# A minibinder on the surface of an LCCL domain-containing protein

The binder covers a largely nonpolar surface made of a short helix, the edges of neighboring strands and their adjoining loops. This surface belongs to an LCCL domain-containing protein from Hypocreomycetidae. All structures and binding effects described here are computed predictions, and experiments might show something different.

Target sequence: MAAPESKSIKDLNGKWTLVRSPRCLPPPSPASPAPAEPLWRDVKNKDLSDSADPGLQIQGLGYFLRKGIGMASITITIKQYEGPPKAPSTADGNFTHIDLESNASGLSSTSEFRCLDGVCREHTDWIFGKVKGQSGWVSVDELDDDFLKKGWLPEAQGKNLIKTQAISQDNGWTATQVWGFQEVKGERRYCRNIVIQKGDQRAEFRFVYNHCPE

Starting design, a minibinder of 91 residues: MSEEEREEVEEEHEILVKDMRELFKKIYRSIYRGEYLDEFDEIMSFLRNILELYIREYPGFTDEQIEEAESVLEEGMKEARRIYEEVKRRQ

The two are predicted to dock like this:
């Protein structure tokens, strides 16, 4: 379903499903440990999301993991709230926090915790290894990458996009995501534009989500 | 099923079995290094769920191919647990 008017980049609270083909092709998921979200079909949605497989390959995932992840349906549950920053930051004031639970076919869950304060934090993940991540609010004009800039609705004006970046400490790749809302086939949808790079290798893909009513 | 489709299924099964064995070798090394021990059960559950999904849902695997792939998965899981328990005892 399209995103209701009550949802915005300032309030992503709720449950979302990645929109991809119901065919038995293995659509892969996710660019970084943060938002690796494999997902679902319920409805005969067409392939609104691009394949992440080239990006996962750059990130070093083996064949079977890519194929298995690609077959799984992905639901994310988002809790977005304001609060003081997490360690190691001691800055005063409140920052946006986003807690993500990603569920693959109802069978497996992963959790991610993001603070939009721009502070680099290390995380080690068994799939992606050691990564250094940071997140923050951005404007379209601050983006240097043509793919990351594309498609945002006027509501993104000002600092109204979320940017996350993960830098592999062991494997030489970077994964950059921009989160916001786009018009996809005439409907307003939560989207992520994702770029994965390692040396001369590059993958670009867009994830498109359905909102799940509670 | 066409002969071309049958060849693709056989190829896919061969790749799956081979790549599964290689993954478990990496997992064994990771466990021996003491990596991700607190997440071991979550990792094993994830691998079982994702690989079983693929093994059982891939169109055209024969019962024999499914059984072989599941046997490789079970062998890998059993050995990973054995190594994990050995390493945990040494902590």
């Amino acid at each position: 379903m399209a995103a209701p008017e009550s949802k915005s980049i300032k309030d992503l609270n709720g449950k979302w499903t990645l929109v991809r083909s119901p065919r038995c092709l293995p659509p892969p998921s996710p660019a970084s440990p943060a938002p690796a979200e494999p997902l679902w079909r319920d409805v005969k949605n067409k392939d609104l999301s691009d394949s992440a497989d080239p990006g996962l390959q750059i990130q070093g995932l083996g064949y079977f993991l890519r194929k298995g992840i690609g077959m799984a349906s992905i639901t994310i549950t988002i809790k977005q709230y304001e609060g003081p920053p997490k360690a190691p930051s001691t800055a005063d004031g409140n920052f946006t926090h986003i807690d993500l639970e990603s569920n693959a076919s109802g069978l497996s869950s992963t959790s991610e915790f993001r603070c939009l304060d721009g502070v680099c934090r290390e995380h080690t993940d068994w799939i992606f290894g050691k990564v250094k991540g940071q997140s923050g609010w951005v404007s379209v004009d601050e983006l240097d990458d043509d793919f990351l800039k594309k498609g945002w609705l006027p509501e993104a004006q000002g600092k109204n996009l979320i940017k996350t970046q993960a830098i592999s400490q062991d494997n030489g790749w970077t994964a950059t995501q921009v989160w916001g809302f786009q018009e996809v086939k005439g409907e307003r949808r939560y989207c992520r534009n994702i770029v994965i790079q390692k040396g001369d290798q590059r993958a670009e893909f867009r994830f498109v989500y359905n909102h799940c009513p509670e | 099923m066409s002969e071309e489709e049958r060849e693709e299924v056989e190829e896919e099964h061969e790749i799956l079995v081979k790549d599964m064995r290689e993954l478990f070798k990496k997992i064994y090394r990771s466990i021996y290094r003491g990596e991700y021990l607190d997440e071991f059960d979550e990792i094993m559950s994830f691998l079982r769920n994702i690989l079983e999904l693929y093994i059982r849902e891939y169109p055209g695997f024969t019962d024999e191919q499914i059984e072989e792939a599941e046997s490789v998965l079970e062998e890998g899981m059993k050995e990973a647990r054995r190594i994990y328990e050995e390493v945990k005892r040494r902590q």

In the starting model, the binder's first helix meets Y63 and F64 of the target helix. Its second helix runs from target W126 past L107 to M71 and A72, and the loop between the two binder helices lies against target T124, D125 and W126. Each variant is made from, and compared with, the best design so far, called the reference.

## Contacts along the target helix

Variant 1 combines D19S and E39Q. Binder D19, in the first helix, rests against target Y63 and F64 and hydrogen-bonds to their backbone, while loop residue E39 has no stable target contact. The pair ranks worse than the starting design. S19 keeps only a contact with F64, binder E12 and I15 lose their packing against Y63, and binder Y36 loses its hydrogen bond to target D125. Q39 bonds to the backbone of target T124 and touches D125, which apparently does not make up for these losses.

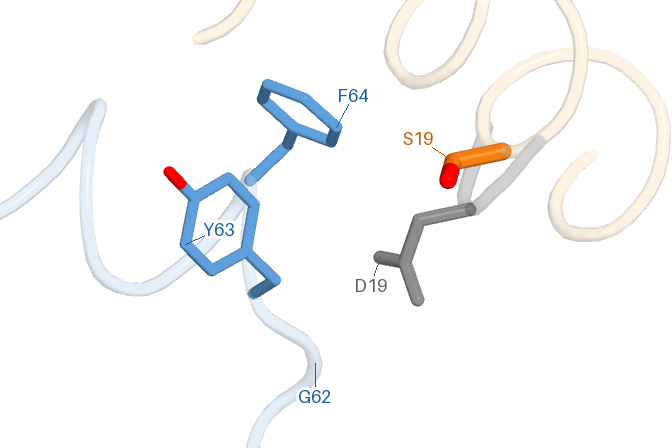
D19S beside target G62, Y63 and F64, with the old side chain in gray, the new one in orange and target residues in blue. The close-ups each come from a single predicted structure, whose polar contacts are dashed; a bond that most other predictions lack is treated as absent in the text.

Variant 2 makes the replacement L53T in the second helix, where leucine lies against target M71 and A72. It is predicted to bind more weakly. T53 only grazes target L25, the binder shifts, and binder N49 loses its hydrogen bonds to target L107 and S108. A short, polar threonine probably cannot cover the nonpolar patch that leucine reaches.

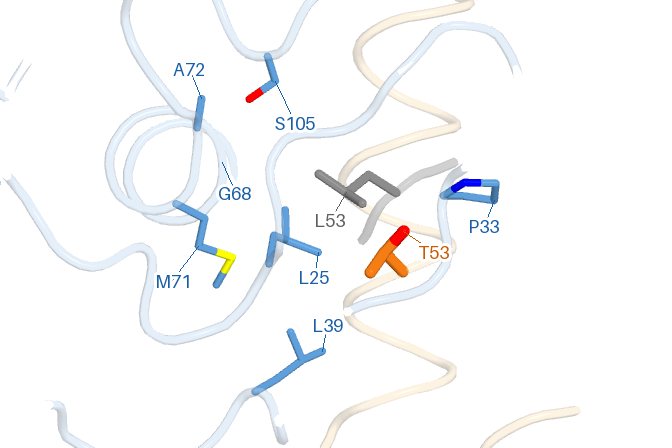
L53T with nearby target residues, including L25, M71 and A72.

Variant 3 introduces I50A, shortening a second-helix side chain that sits against target G68. The replacement is predicted to be damaging. The binder cannot be placed reliably on the target, so no new contacts can be described. Lost nonpolar contact may matter in this sequence background, but that is conjecture.

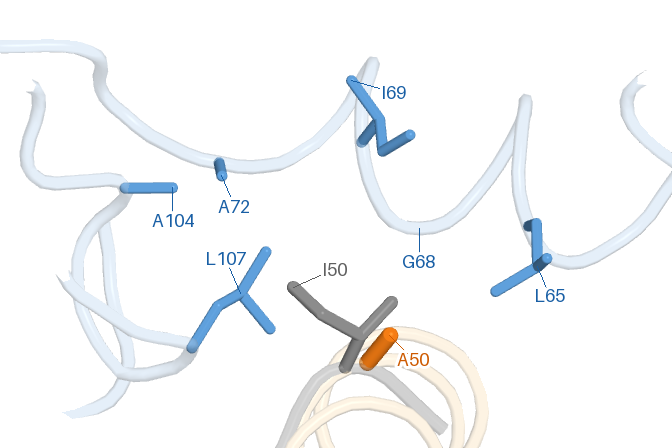
I50A among target L65, G68, I69, A72 and L107.

Variant 4 pairs D19M with L23S in the first helix. D19 bonds to the backbone of target Y63 and F64, whereas L23 has no persistent contact with the target. This variant comes out behind in the prediction, and its binding arrangement is uncertain. Methionine is a poor substitute for a hydrogen-bonding aspartate, and serine removes hydrophobic bulk and favors helices less than leucine does. Either change could be responsible.

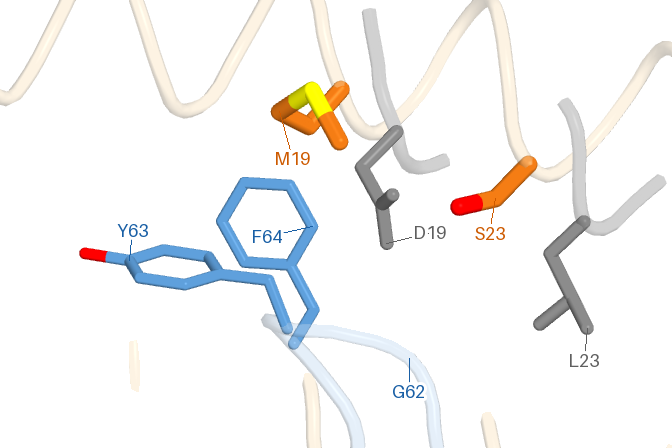
D19M and L23S, shown with target G62, Y63 and F64.

## The connecting loop and the surface between target W126 and F64

Variant 5 carries Y36F and I43T. Binder Y36 lies along target T124, D125 and W126 and bonds to the D125 backbone, while I43, in the second helix, touches W126. Together the replacements are predicted to diminish binding. Both new residues contact W126, but F36, lacking the hydroxyl, loses the hydrogen bond and no longer touches T124 or D125. Binder E35 and E42 gain target contacts, seemingly too little to compensate. The effects of the two replacements cannot be separated.

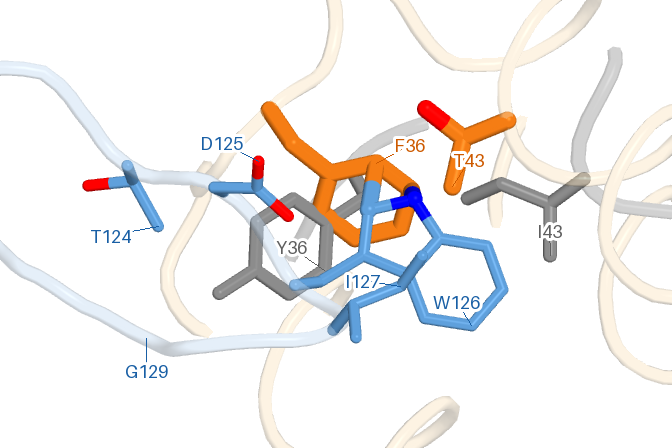
Y36F and I43T near target T124, D125, W126 and I127.

Variant 6 joins E39Q and I50A. In the reference, still the starting design, E39 makes no lasting target contact and I50 meets target G68. The combination ranks better and becomes the reference. Q39 hydrogen-bonds to the backbone of target T124 and W126, and A50 lightly brushes target F64, although the bonds from binder Y36 to target D125 and from binder N49 to target S108 disappear.

Because I50A alone ranks worse, E39Q is favorable when A50 is present. The likely reason is that an amide, unlike a carboxylate, can donate as well as accept backbone hydrogen bonds. Whether A50 itself helps alongside Q39 is untested.

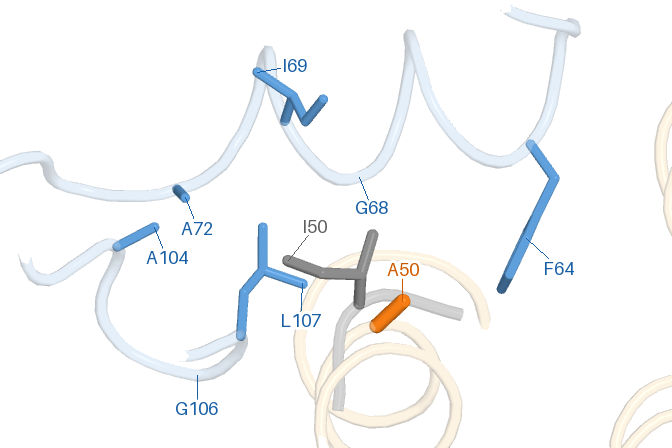
I50A with surrounding target residues, including F64, G68 and L107.

Variant 7 adds L47A to the design carrying Q39 and A50, trimming a second-helix leucine that touches target W126. It is predicted to bind far more tightly and is carried forward as the reference. A47 makes only faint contact with target F64, but the binder repositions and its F46 regains contact with target S108. The gain is probably indirect, with a small side chain letting the helix settle into a better fit.

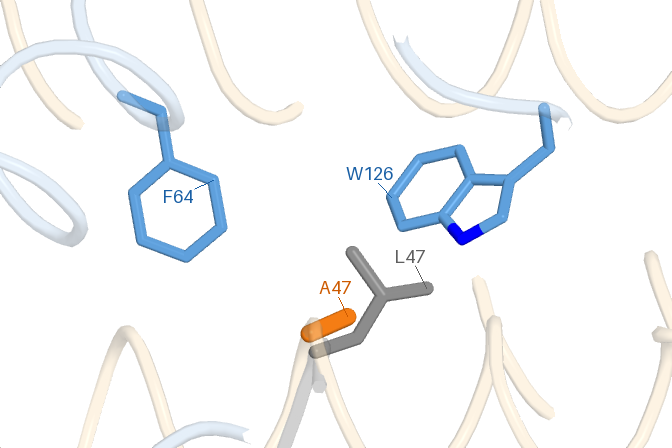
L47A, shown with target F64 and W126.

Variant 8 changes two second-helix residues through I43N and L51V. I43 contacts target W126, and L51 contacts target F64. The result ranks far worse. Both contacts survive, N43 adds a hydrogen bond to W126, and binder I27 also reaches that residue, so the contacts do not explain the drop. The cost of burying a polar amide, or the shorter reach and lower helix propensity of valine, may contribute.

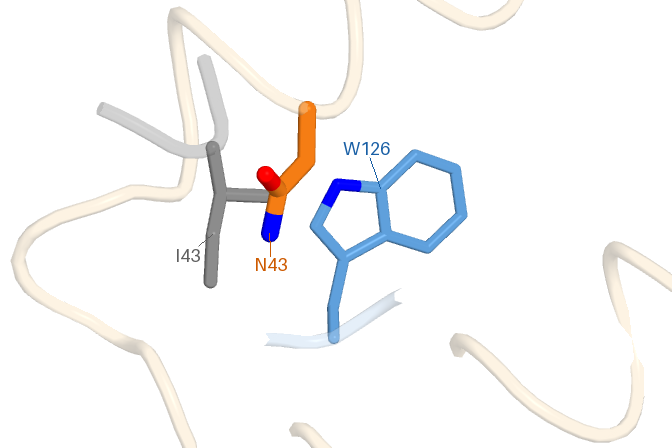
I43N next to target W126.

## The binder helices facing target Y63, F64 and L107

Variant 9 introduces I15M where the first helix leans against target Y63. The ranking is essentially unchanged, and the reference keeps I15. Methionine touches the same tyrosine, suggesting that either nonpolar side chain can serve here.

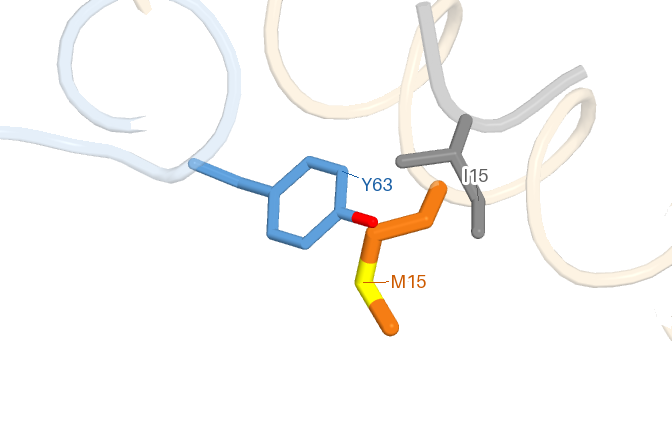
I15M beside target Y63.

Variant 10 redistributes bulk along the second helix with F46V and A50L. Binder F46 spans target L65, L107, S108, W126 and I127, and A50 touches target F64. Binding is predicted to be weaker. V46 retains only W126, while L50 reaches F64, L65, G68 and L107, and binder E57 forms a salt bridge with target R23. These gains may fail to replace the broad aromatic contact, although the leucine could carry a cost of its own.

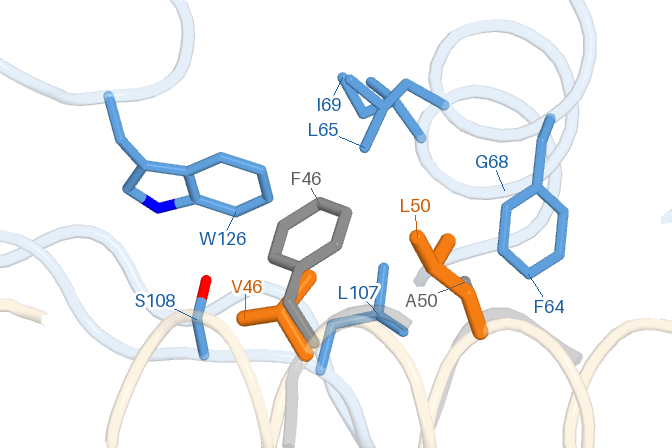
F46V and A50L among target F64, L65, G68, L107, S108 and W126.

Variant 11 makes D19S alone, replacing the aspartate that touches target G62, Y63 and F64 and bonds to the backbone of the latter two. The replacement is predicted to be tolerated, with about the same ranking, and the reference retains D19. Unlike in variant 1, serine keeps the backbone hydrogen bonds. Backbone amides at the start of a helix commonly pair with aspartate or serine, and the shorter serine may depend more on how the rest of the binder sits.

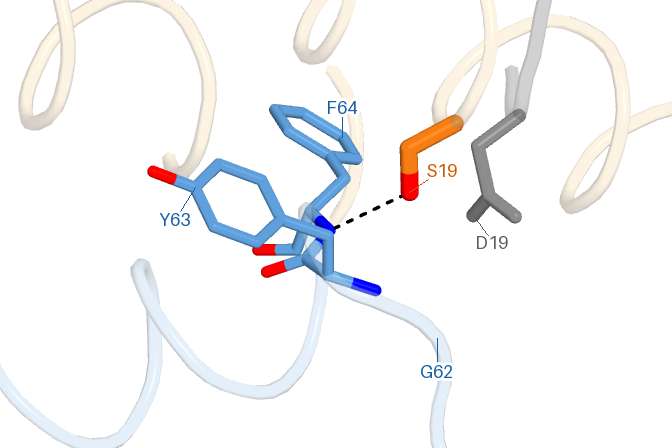
D19S alongside target G62, Y63 and F64.

## Around target W126 and S108

Variant 12 combines Y36H and I43F. Binder Y36 covers target T124, D125 and W126, and I43 also meets W126. The variant comes out behind the reference in the prediction. H36 keeps the same neighbors and bonds to W126 through its backbone, while F43 extends to target L65 and I127. The binder moves, however, and its F46 loses target S108 and W126 while its D19 loses packing against target F64. The larger ring at position 43 may displace its neighbors, but neither replacement is tested alone.

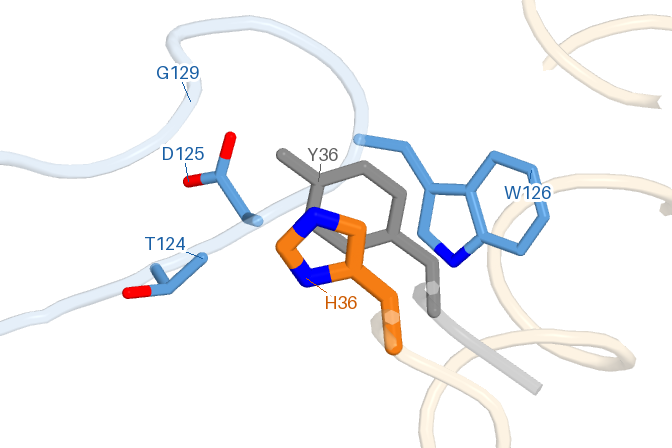
Y36H with target T124, D125, W126 and G129.

Variant 13 makes the replacement A47T, at an alanine in marginal contact with target F64. It is predicted to diminish binding greatly. T47 just reaches target W126, the binder shifts, and binder E12 and I15 lose their contacts with target Y63, including the E12 hydrogen bond. Since leucine and threonine both rank well below alanine, this position seems to have little room for a larger side chain.

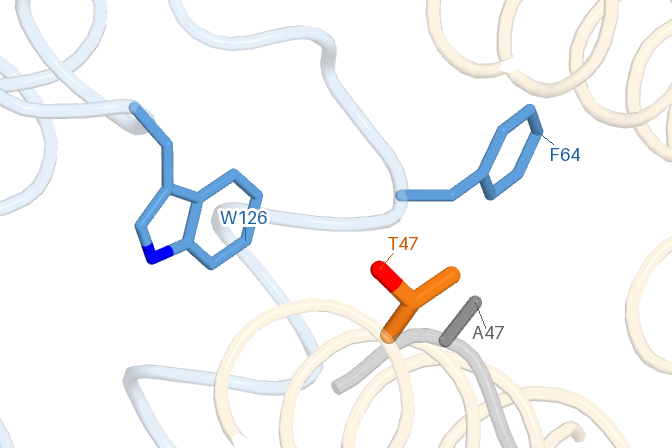
A47T in relation to target F64 and W126.

Variant 14 introduces E42H at a second-helix position with no consistent target contact. It comes out about level in the prediction and is not carried forward. H42 skims target S108 and W126, while binder Q39 loses its bond to target T124 and binder N49 its contact with target G106. The position appears to be peripheral.

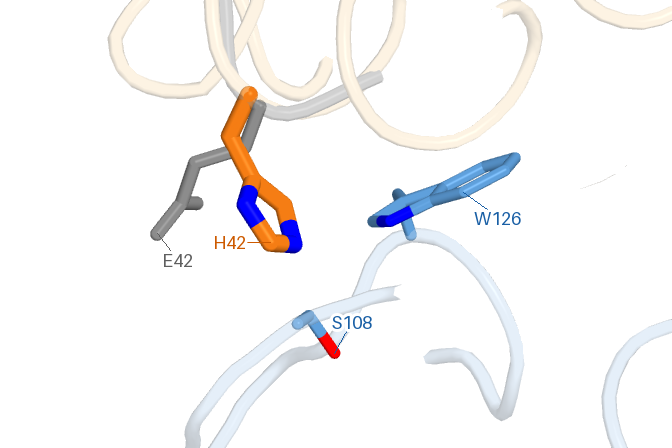
E42H near target S108 and W126.

Variant 15 carries F46L, replacing the ring that contacts target L65, L107, S108, W126 and I127. It ranks worse. Leucine keeps only L65 and I127, the binder shifts, and binder L53 loses target M71. In agreement with variant 10, a smaller aliphatic side chain seems unable to bridge the target helix and strands as phenylalanine does.

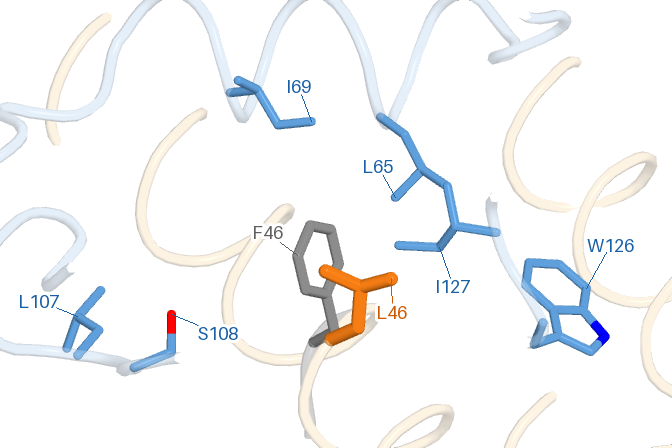
F46L among target L65, L107, S108, W126 and I127.

## The interface as a whole

The best design is variant 7, which carries E39Q, L47A and I50A. It ranks far better than the starting design, and its interface is predicted with confidence.

Final sequence: MSEEEREEVEEEHEILVKDMRELFKKIYRSIYRGEYLDQFDEIMSFARNALELYIREYPGFTDEQIEEAESVLEEGMKEARRIYEEVKRRQ

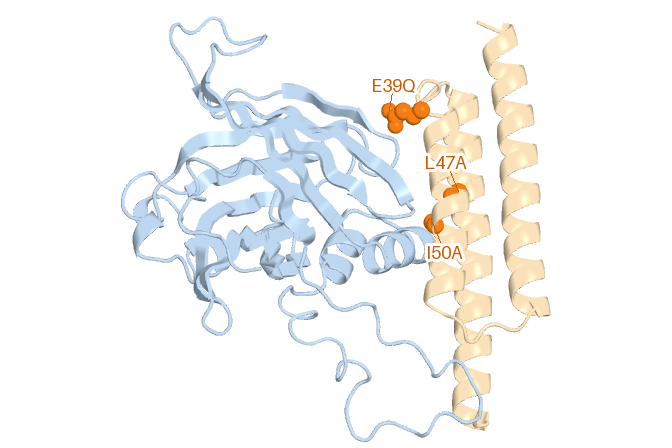
The final complex, with the target in pale blue, the binder in pale orange and the side chains of E39Q, L47A and I50A as orange spheres.

At the target helix, the predictions favor a short hydrogen-bonding residue at binder position 19, facing the backbone of target Y63 and F64. Aspartate serves in both backgrounds tested, and serine is tolerated in the final one. Binder E12 adds a hydrogen bond to Y63, and isoleucine or methionine at position 15 lies against it. Binder L16, M20, L23 and L51 surround target F64, and binder L53 covers target M71 and A72.

Toward the strands, the predictions favor phenylalanine at binder position 46, reaching from target L65 to L107 and W126, and glutamine at position 39, bonding to the target backbone near W126. Binder Y36 and I43 are best retained, although they are only ever replaced in combinations. Position 47 favors the small side chain of alanine, and alanine also suits position 50 when Q39 is present.

The predictions disfavor a larger residue at binder position 47, a smaller aliphatic one at 46 and a short polar one at 53. Added contacts alone do not ensure a better ranking. This target appears to favor a binder that covers its aromatic residues, pairs with its exposed backbone and stays small where bulk would disturb the fit.